# Mutating a nanobody against a *Haladaptatus* reactivase subunit

The target was a glycerol dehydratase reactivase beta/small subunit family protein from an unclassified *Haladaptatus*.

Target sequence, possibly a single domain: MSNTVPSLRPQILVYHHGGRCDVLDFVEYGIEEEGVPWQVERIPRDELLMVANMAAEDSRLGIGIAIGDGNPSRIVLQHERMPEEQPIFDLSSPTTTQARLLGANSARLAKRTPLKRIRE

Starting nanobody, numbered sequentially along the chain: QVQLQESGGGLVQAGGSLRLSCAASGSIFSYYNMTWYRQAPGKQREWVATMSPSGRKIYASSVEGRFTLSRDNAKNTVYLQMNSLKPEDTAVYYCNLNVDDVDYWGQGTQVTVSS

In silico complex, binder last:
Amino acid sequence: MSNTVPSLRPQILVYHHGGRCDVLDFVEYGIEEEGVPWQVERIPRDELLMVANMAAEDSRLGIGIAIGDGNPSRIVLQHERMPEEQPIFDLSSPTTTQARLLGANSARLAKRTPLKRIRE
Amino acid sequence: QVQLQESGGGLVQAGGSLRLSCAASGSIFSYYNMTWYRQAPGKQREWVATMSPSGRKIYASSVEGRFTLSRDNAKNTVYLQMNSLKPEDTAVYYCNLNVDDVDYWGQGTQVTVSS
Repeated sequence: MSNTVPSLRPQILVYHHGGRCDVLDFVEYGIEEEGVPWQVERIPRDELLMVANMAAEDSRLGIGIAIGDGNPSRIVLQHERMPEEQPIFDLSSPTTTQARLLGANSARLAKRTPLKRIRE
Repeated sequence: QVQLQESGGGLVQAGGSLRLSCAASGSIFSYYNMTWYRQAPGKQREWVATMSPSGRKIYASSVEGRFTLSRDNAKNTVYLQMNSLKPEDTAVYYCNLNVDDVDYWGQGTQVTVSS
């Protein structure tokens, strides 16, 4: 595997609490299907509204995702212009289908295309 | 390739202070989170604090109020000021980047707090 430092291009930032998990994988699949670059980093904090806001601030696209792998699991999609307490999506115990849709919606938000409905 | 180097560890009495440094081989702290971890003998590695690219600082509850992050962008260095040190802070301290599940670690610096 290359030890190359990742590029400086605009990217969606995905901050996850723990190790790799199905929710994270399916978020990535959703983003990839929409063709927008992203980067994953580990931030082991469970205040996910704050973490998602942090990811959105750090993203040159202004879009951040926080993933908690606790029980229950949770994913939060945020845009830098939204208040920390008002994320775009905040899903508790998401299915892999919901995680994939959230990933797709993060990319769609960057492309300014209509968001897909995520049913709970 | 990413290179990280910690320094500033040592032996200090309880209640004392140390400042750790993590120097990077390039301007990576403007783009990635830098995280301090620590590992005491026989224990799992523990998250301590993170400095975000935008300059946000977050801390583990066990160190909040006692440890402070700062950054010198000209030197590509992040600092961890550790005050009011306790024996339970004794550990090897590591700086880390984790990007797409690839970990980049420094060599570690030993901090020992005697009672």

All structures and mutation effects were computed by a predictive model rather than measured.

## F29→V

The binder's F29, in CDR1, had no lasting contact with the target. Valine here was expected to enhance affinity, and the mutation was carried forward. V29 made no lasting contact either, although the binder's N33 now leaned against target Y15. Any benefit was probably indirect, perhaps through the shape of the loop.

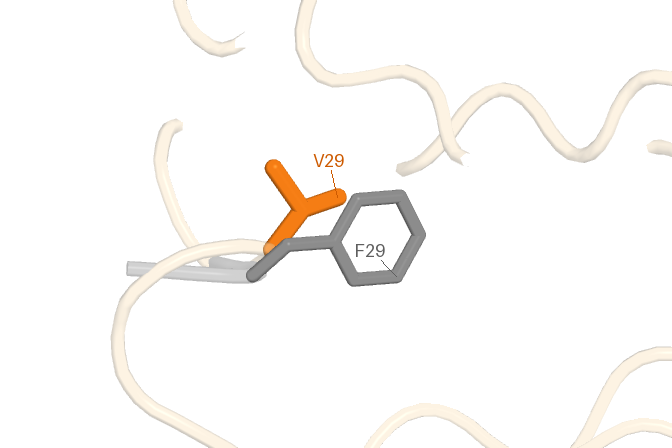
F29→V, with the old side chain gray and the new one orange; target residues, blue in close-ups, are too distant to appear here. Dashes in these pictures mark polar contacts in a single prediction; the text goes by what most predictions agree on, which may be fewer bonds.

## S54→Y

In CDR2, S54 touched target E57 and hydrogen-bonded to target D58 through both backbone and side chain. The tyrosine mutant was predicted to bind more weakly than the best design so far and was dropped. It docked differently, with Y54 against target P6, S7, L13, E41 and D58 and hydrogen-bonded to E41. The ring probably could not reproduce serine's close bonding to D58.

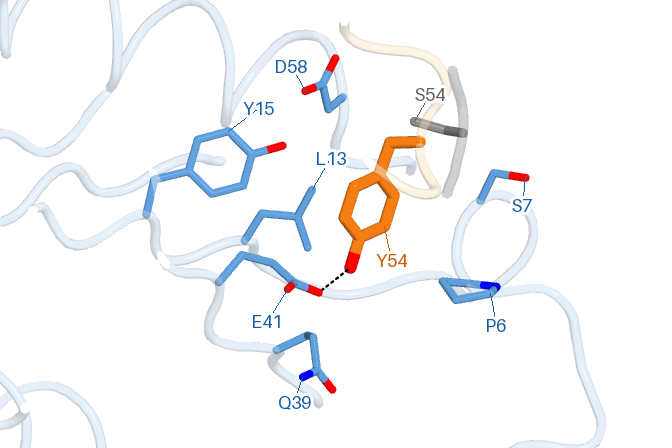
S54→Y near target P6, S7, L13, E41 and D58, with the old binder overlaid on the new pose.

## P53→G

The neighboring P53 rested against D58 on a target helix. Glycine made the nanobody far less likely to bind, by the model, so proline stayed. G53 had no stable partner, the binder shifted, and its N33 lost hydrogen bonding to target E41. Proline restricts the backbone whereas glycine frees it, suggesting that CDR2 benefited from stiffness.

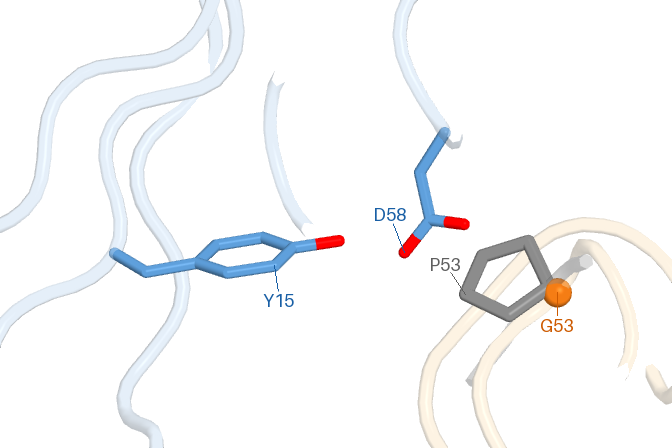
P53→G beside target Y15 and D58.

## D101→N

D101, in CDR3, lay against target R20 and formed a salt bridge with it. With asparagine, the nanobody was predicted to bind more tightly and became the best design so far. N101 hydrogen-bonded to target H16 instead. A neutral amide is cheaper to strip of water than a carboxylate, which may have outweighed the lost salt bridge.

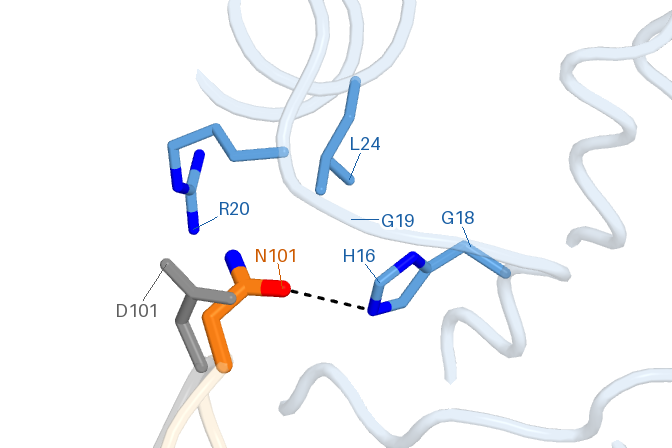
D101→N among target H16, G19 and R20.

## V99→Y

CDR3's V99 touched Q39 on a target strand. Tyrosine was expected to reduce affinity greatly and was not kept. Y99 reached target P6 as well as Q39, but the binder's N33 lost its backbone hydrogen bond to target E41, and its N98 no longer lay against target R42. The larger ring may have pried the binder off the strand.

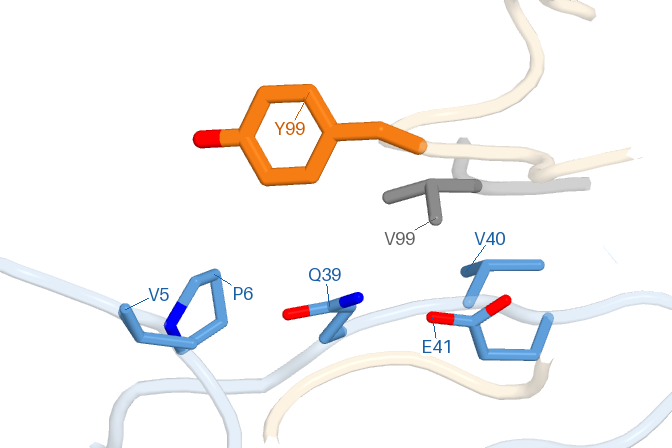
V99→Y with target P6, Q39 and E41.

## N33→P

In CDR1, N33 hydrogen-bonded to target Y15 and E41, touched Y15 and I43, and also bonded to E41 through its backbone. Much weaker binding was predicted for the proline mutant, which was discarded. In a shifted pose, P33 touched Y15 and E41 without hydrogen bonds. Proline has no backbone NH to donate, a plausible reason for losing the backbone link to E41.

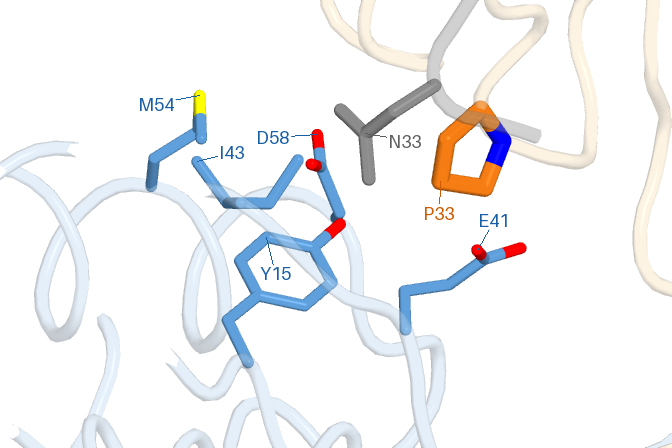
N33→P facing target Y15, E41 and I43.

## D100→E

D100 in CDR3 held the backbone of target V40, hydrogen-bonding through its own backbone and side chain. The model rated the glutamate mutant far less likely to bind, and aspartate was retained. The binder moved, leaving E100 against target P6 without the V40 bonds. Since the charge was unchanged, the extra methylene probably spoiled the geometry.

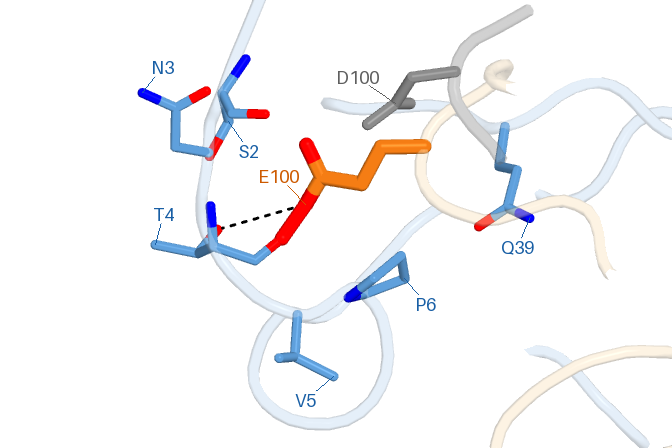
D100→E near target V5, P6 and Q39, with the old binder overlaid on the new pose.

## I58→L

I58, in CDR2, nestled against M50 and M54 on the target helix. Leucine left predicted affinity essentially unchanged, and isoleucine stayed. L58 met the same methionines, whose flexible, hydrophobic side chains could presumably accommodate either isomer.

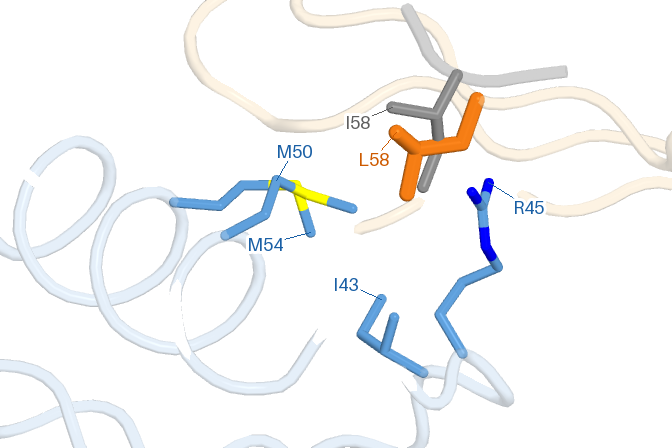
I58→L beside target M50 and M54.

## D103→N

CDR3's D103 formed a salt bridge with target R42. Asparagine was expected to reduce affinity sharply and was rejected. N103 found no lasting partner, and the binder shifted, breaking the hydrogen bonds from its N33 to target E41. Unlike the charge at position 101, this one appeared to anchor the pose.

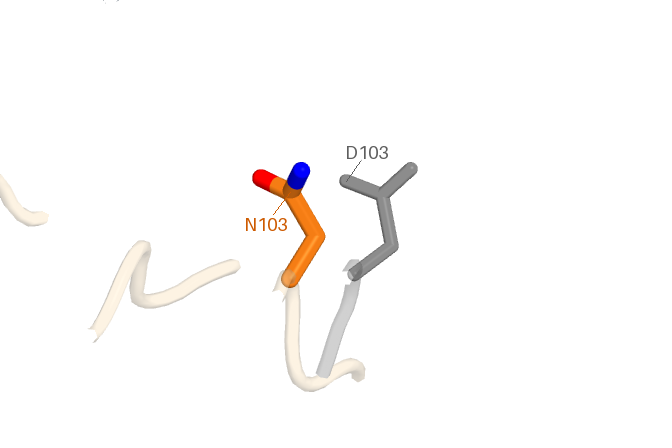
D103→N, with the old binder overlaid on the new pose and no target residue near enough to draw.

## Y31→K

Y31 in CDR1 lay against target S7 and L8. The lysine mutant was about as likely to bind as the best design so far, by the model, and was not adopted. K31 only grazed target P6, S7 and E41, suggesting that the ring's contacts had contributed little.

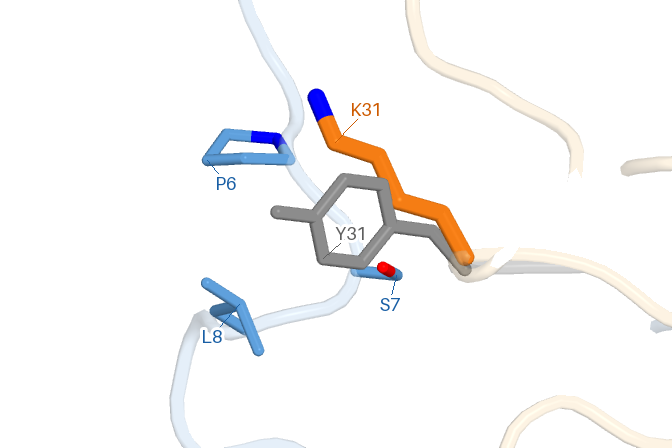
Y31→K alongside target P6, S7 and L8.

## S54→N

In the best design so far, S54 touched target E57, hydrogen-bonded to its backbone, and held target D58 through both backbone and side chain. The asparagine mutant was predicted to bind far more weakly, so serine remained. N54 kept the side-chain bonds but lost the backbone bond to D58 and the close fit against E57. Together with the tyrosine mutant, this suggested that serine's exact geometry mattered.

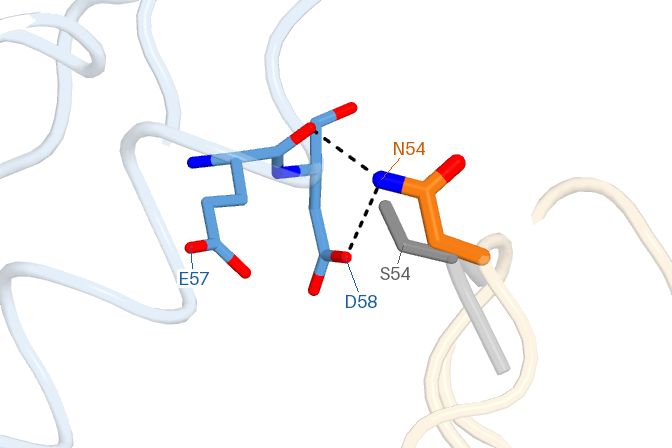
S54→N next to target E57 and D58.

## N96→R

At the base of CDR3, N96 only brushed target R42. Arginine was expected to reduce affinity and was set aside. R96 formed a salt bridge with target E41, but the pose shifted and the binder's N33 lost its hydrogen bonds to that glutamate. The new pairing may have displaced a more useful one.

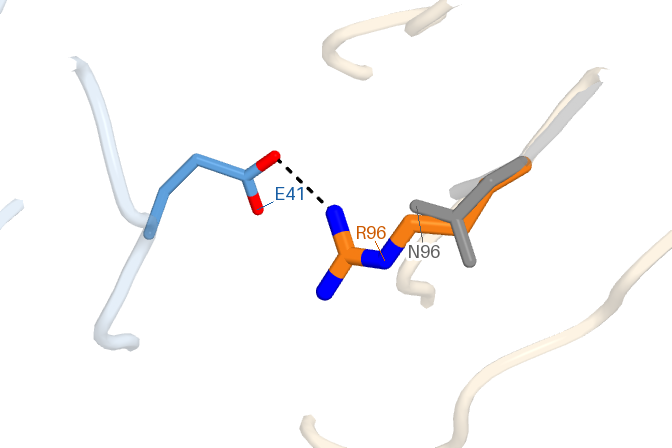
N96→R and target E41, with the old binder overlaid on the new pose.

## R56→Y

R56 in CDR2 engaged the target helix, hydrogen-bonding to N53, touching M54 and forming a salt bridge with E57. The model predicted weaker binding with tyrosine, and arginine was kept. Y56 reached the same residues, but the salt bridge became a hydrogen bond and the binder shifted. Positive charge opposite E57 probably helped hold the pose.

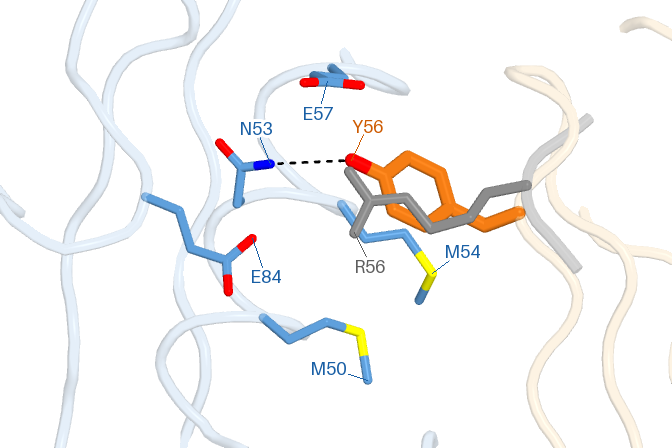
R56→Y with target N53, M54 and E57.

## N33→Y

The binder's N33 still linked target Y15, E41 and I43. Tyrosine made binding less likely, by the model, and was not carried forward. Y33 hydrogen-bonded to Y15 and touched Y15 and E41, but lost I43 and the bonds to E41. The ring was probably too bulky, as the binder moved and its S52 and P53 lost contact with target D58.

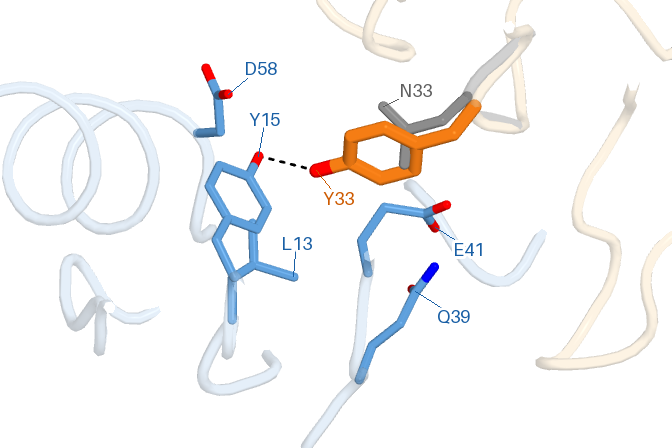
N33→Y near target Y15, E41 and D58, with the old binder overlaid on the new pose.

## S52→T

S52, in CDR2, touched target M54 and hydrogen-bonded to target D58. A large loss of affinity was predicted for threonine, so serine stayed. T52 made no stable contact in the shifted pose, and the binder's N33 lost its backbone bond to target E41. The added methyl group may not have fitted so close to the helix.

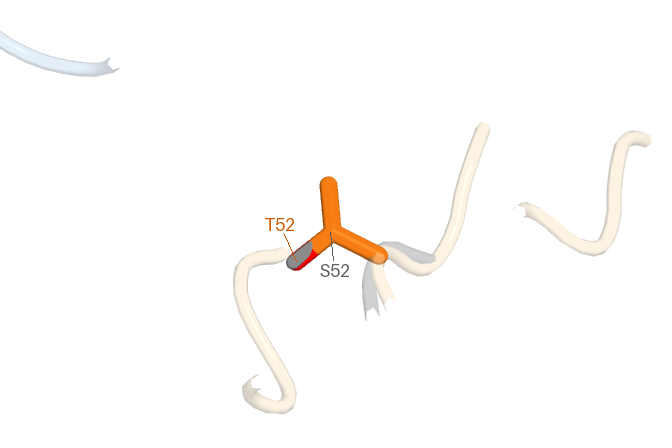
S52→T, with the old binder overlaid on the new pose and no target residue near enough to draw.

## N33→L

CDR1's N33, which touched target Y15 and I43 and hydrogen-bonded to Y15 and E41, was changed to leucine. This mutant was predicted to bind more tightly and was kept. L33 fitted against Y15, E41 and I43 and preserved the backbone bond to E41, while the binder's N98 gained a backbone-to-backbone bond with target R42. Asparagine's side-chain bonds were apparently dispensable if the backbone bond and I43 contact survived; proline and tyrosine had lost both.

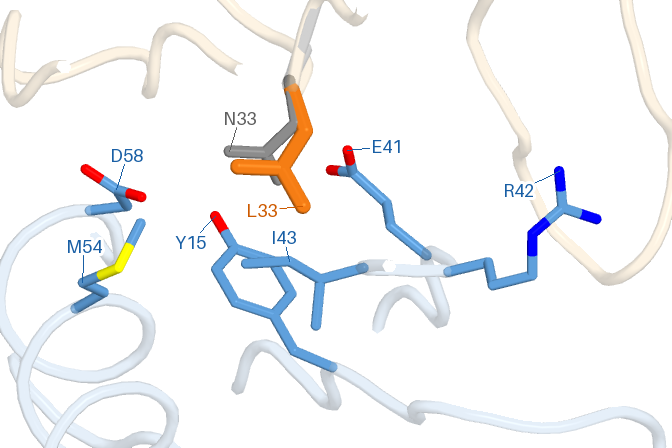
N33→L among target Y15, E41, R42 and I43.

## What this target wants from a binder

The best design overall carried F29→V, N33→L and D101→N, and was predicted to bind far more tightly than the starting nanobody, with a confidently modelled interface.

Final sequence: QVQLQESGGGLVQAGGSLRLSCAASGSIVSYYLMTWYRQAPGKQREWVATMSPSGRKIYASSVEGRFTLSRDNAKNTVYLQMNSLKPEDTAVYYCNLNVDNVDYWGQGTQVTVSS

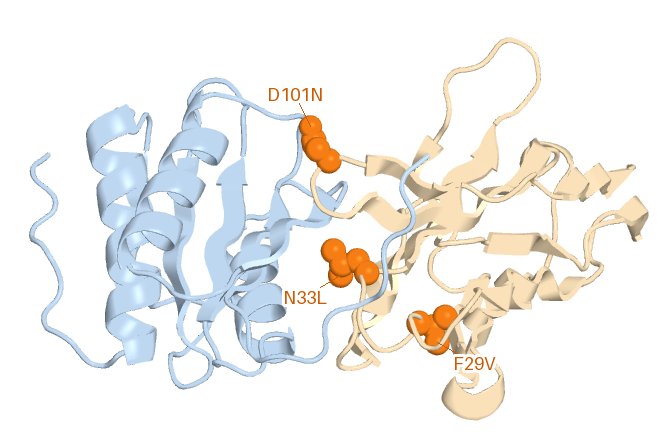
The final complex, with the target pale blue, the binder pale orange and the mutated side chains as orange spheres.

The predictions favored a binder that gripped the target strand from Q39 to I43. That meant leucine at position 33 with its backbone bonded to target E41, aspartate at 100 against the backbone of target V40, and a negative charge at 103 facing target R42. Compact valine was preferred to tyrosine at 99.

Along the target helix, the predictions favored small serines at binder positions 52 and 54, rigid proline at 53, arginine at 56 opposite target E57, and isoleucine or leucine at 58. Elsewhere, position 31 tolerated lysine, and valine was preferred at 29 for reasons the contacts did not explain. Neutral asparagine was favored at 101, although in the final model it touched target R20 instead of bonding to H16.

The changes to avoid, by the model, were added bulk at 52, 54, 99 or 100, glycine at 53, proline or tyrosine at 33, arginine at 96, and loss of charge at 56 or 103. Many of these broke the backbone bond from position 33 to target E41, and new contacts elsewhere did not appear to compensate.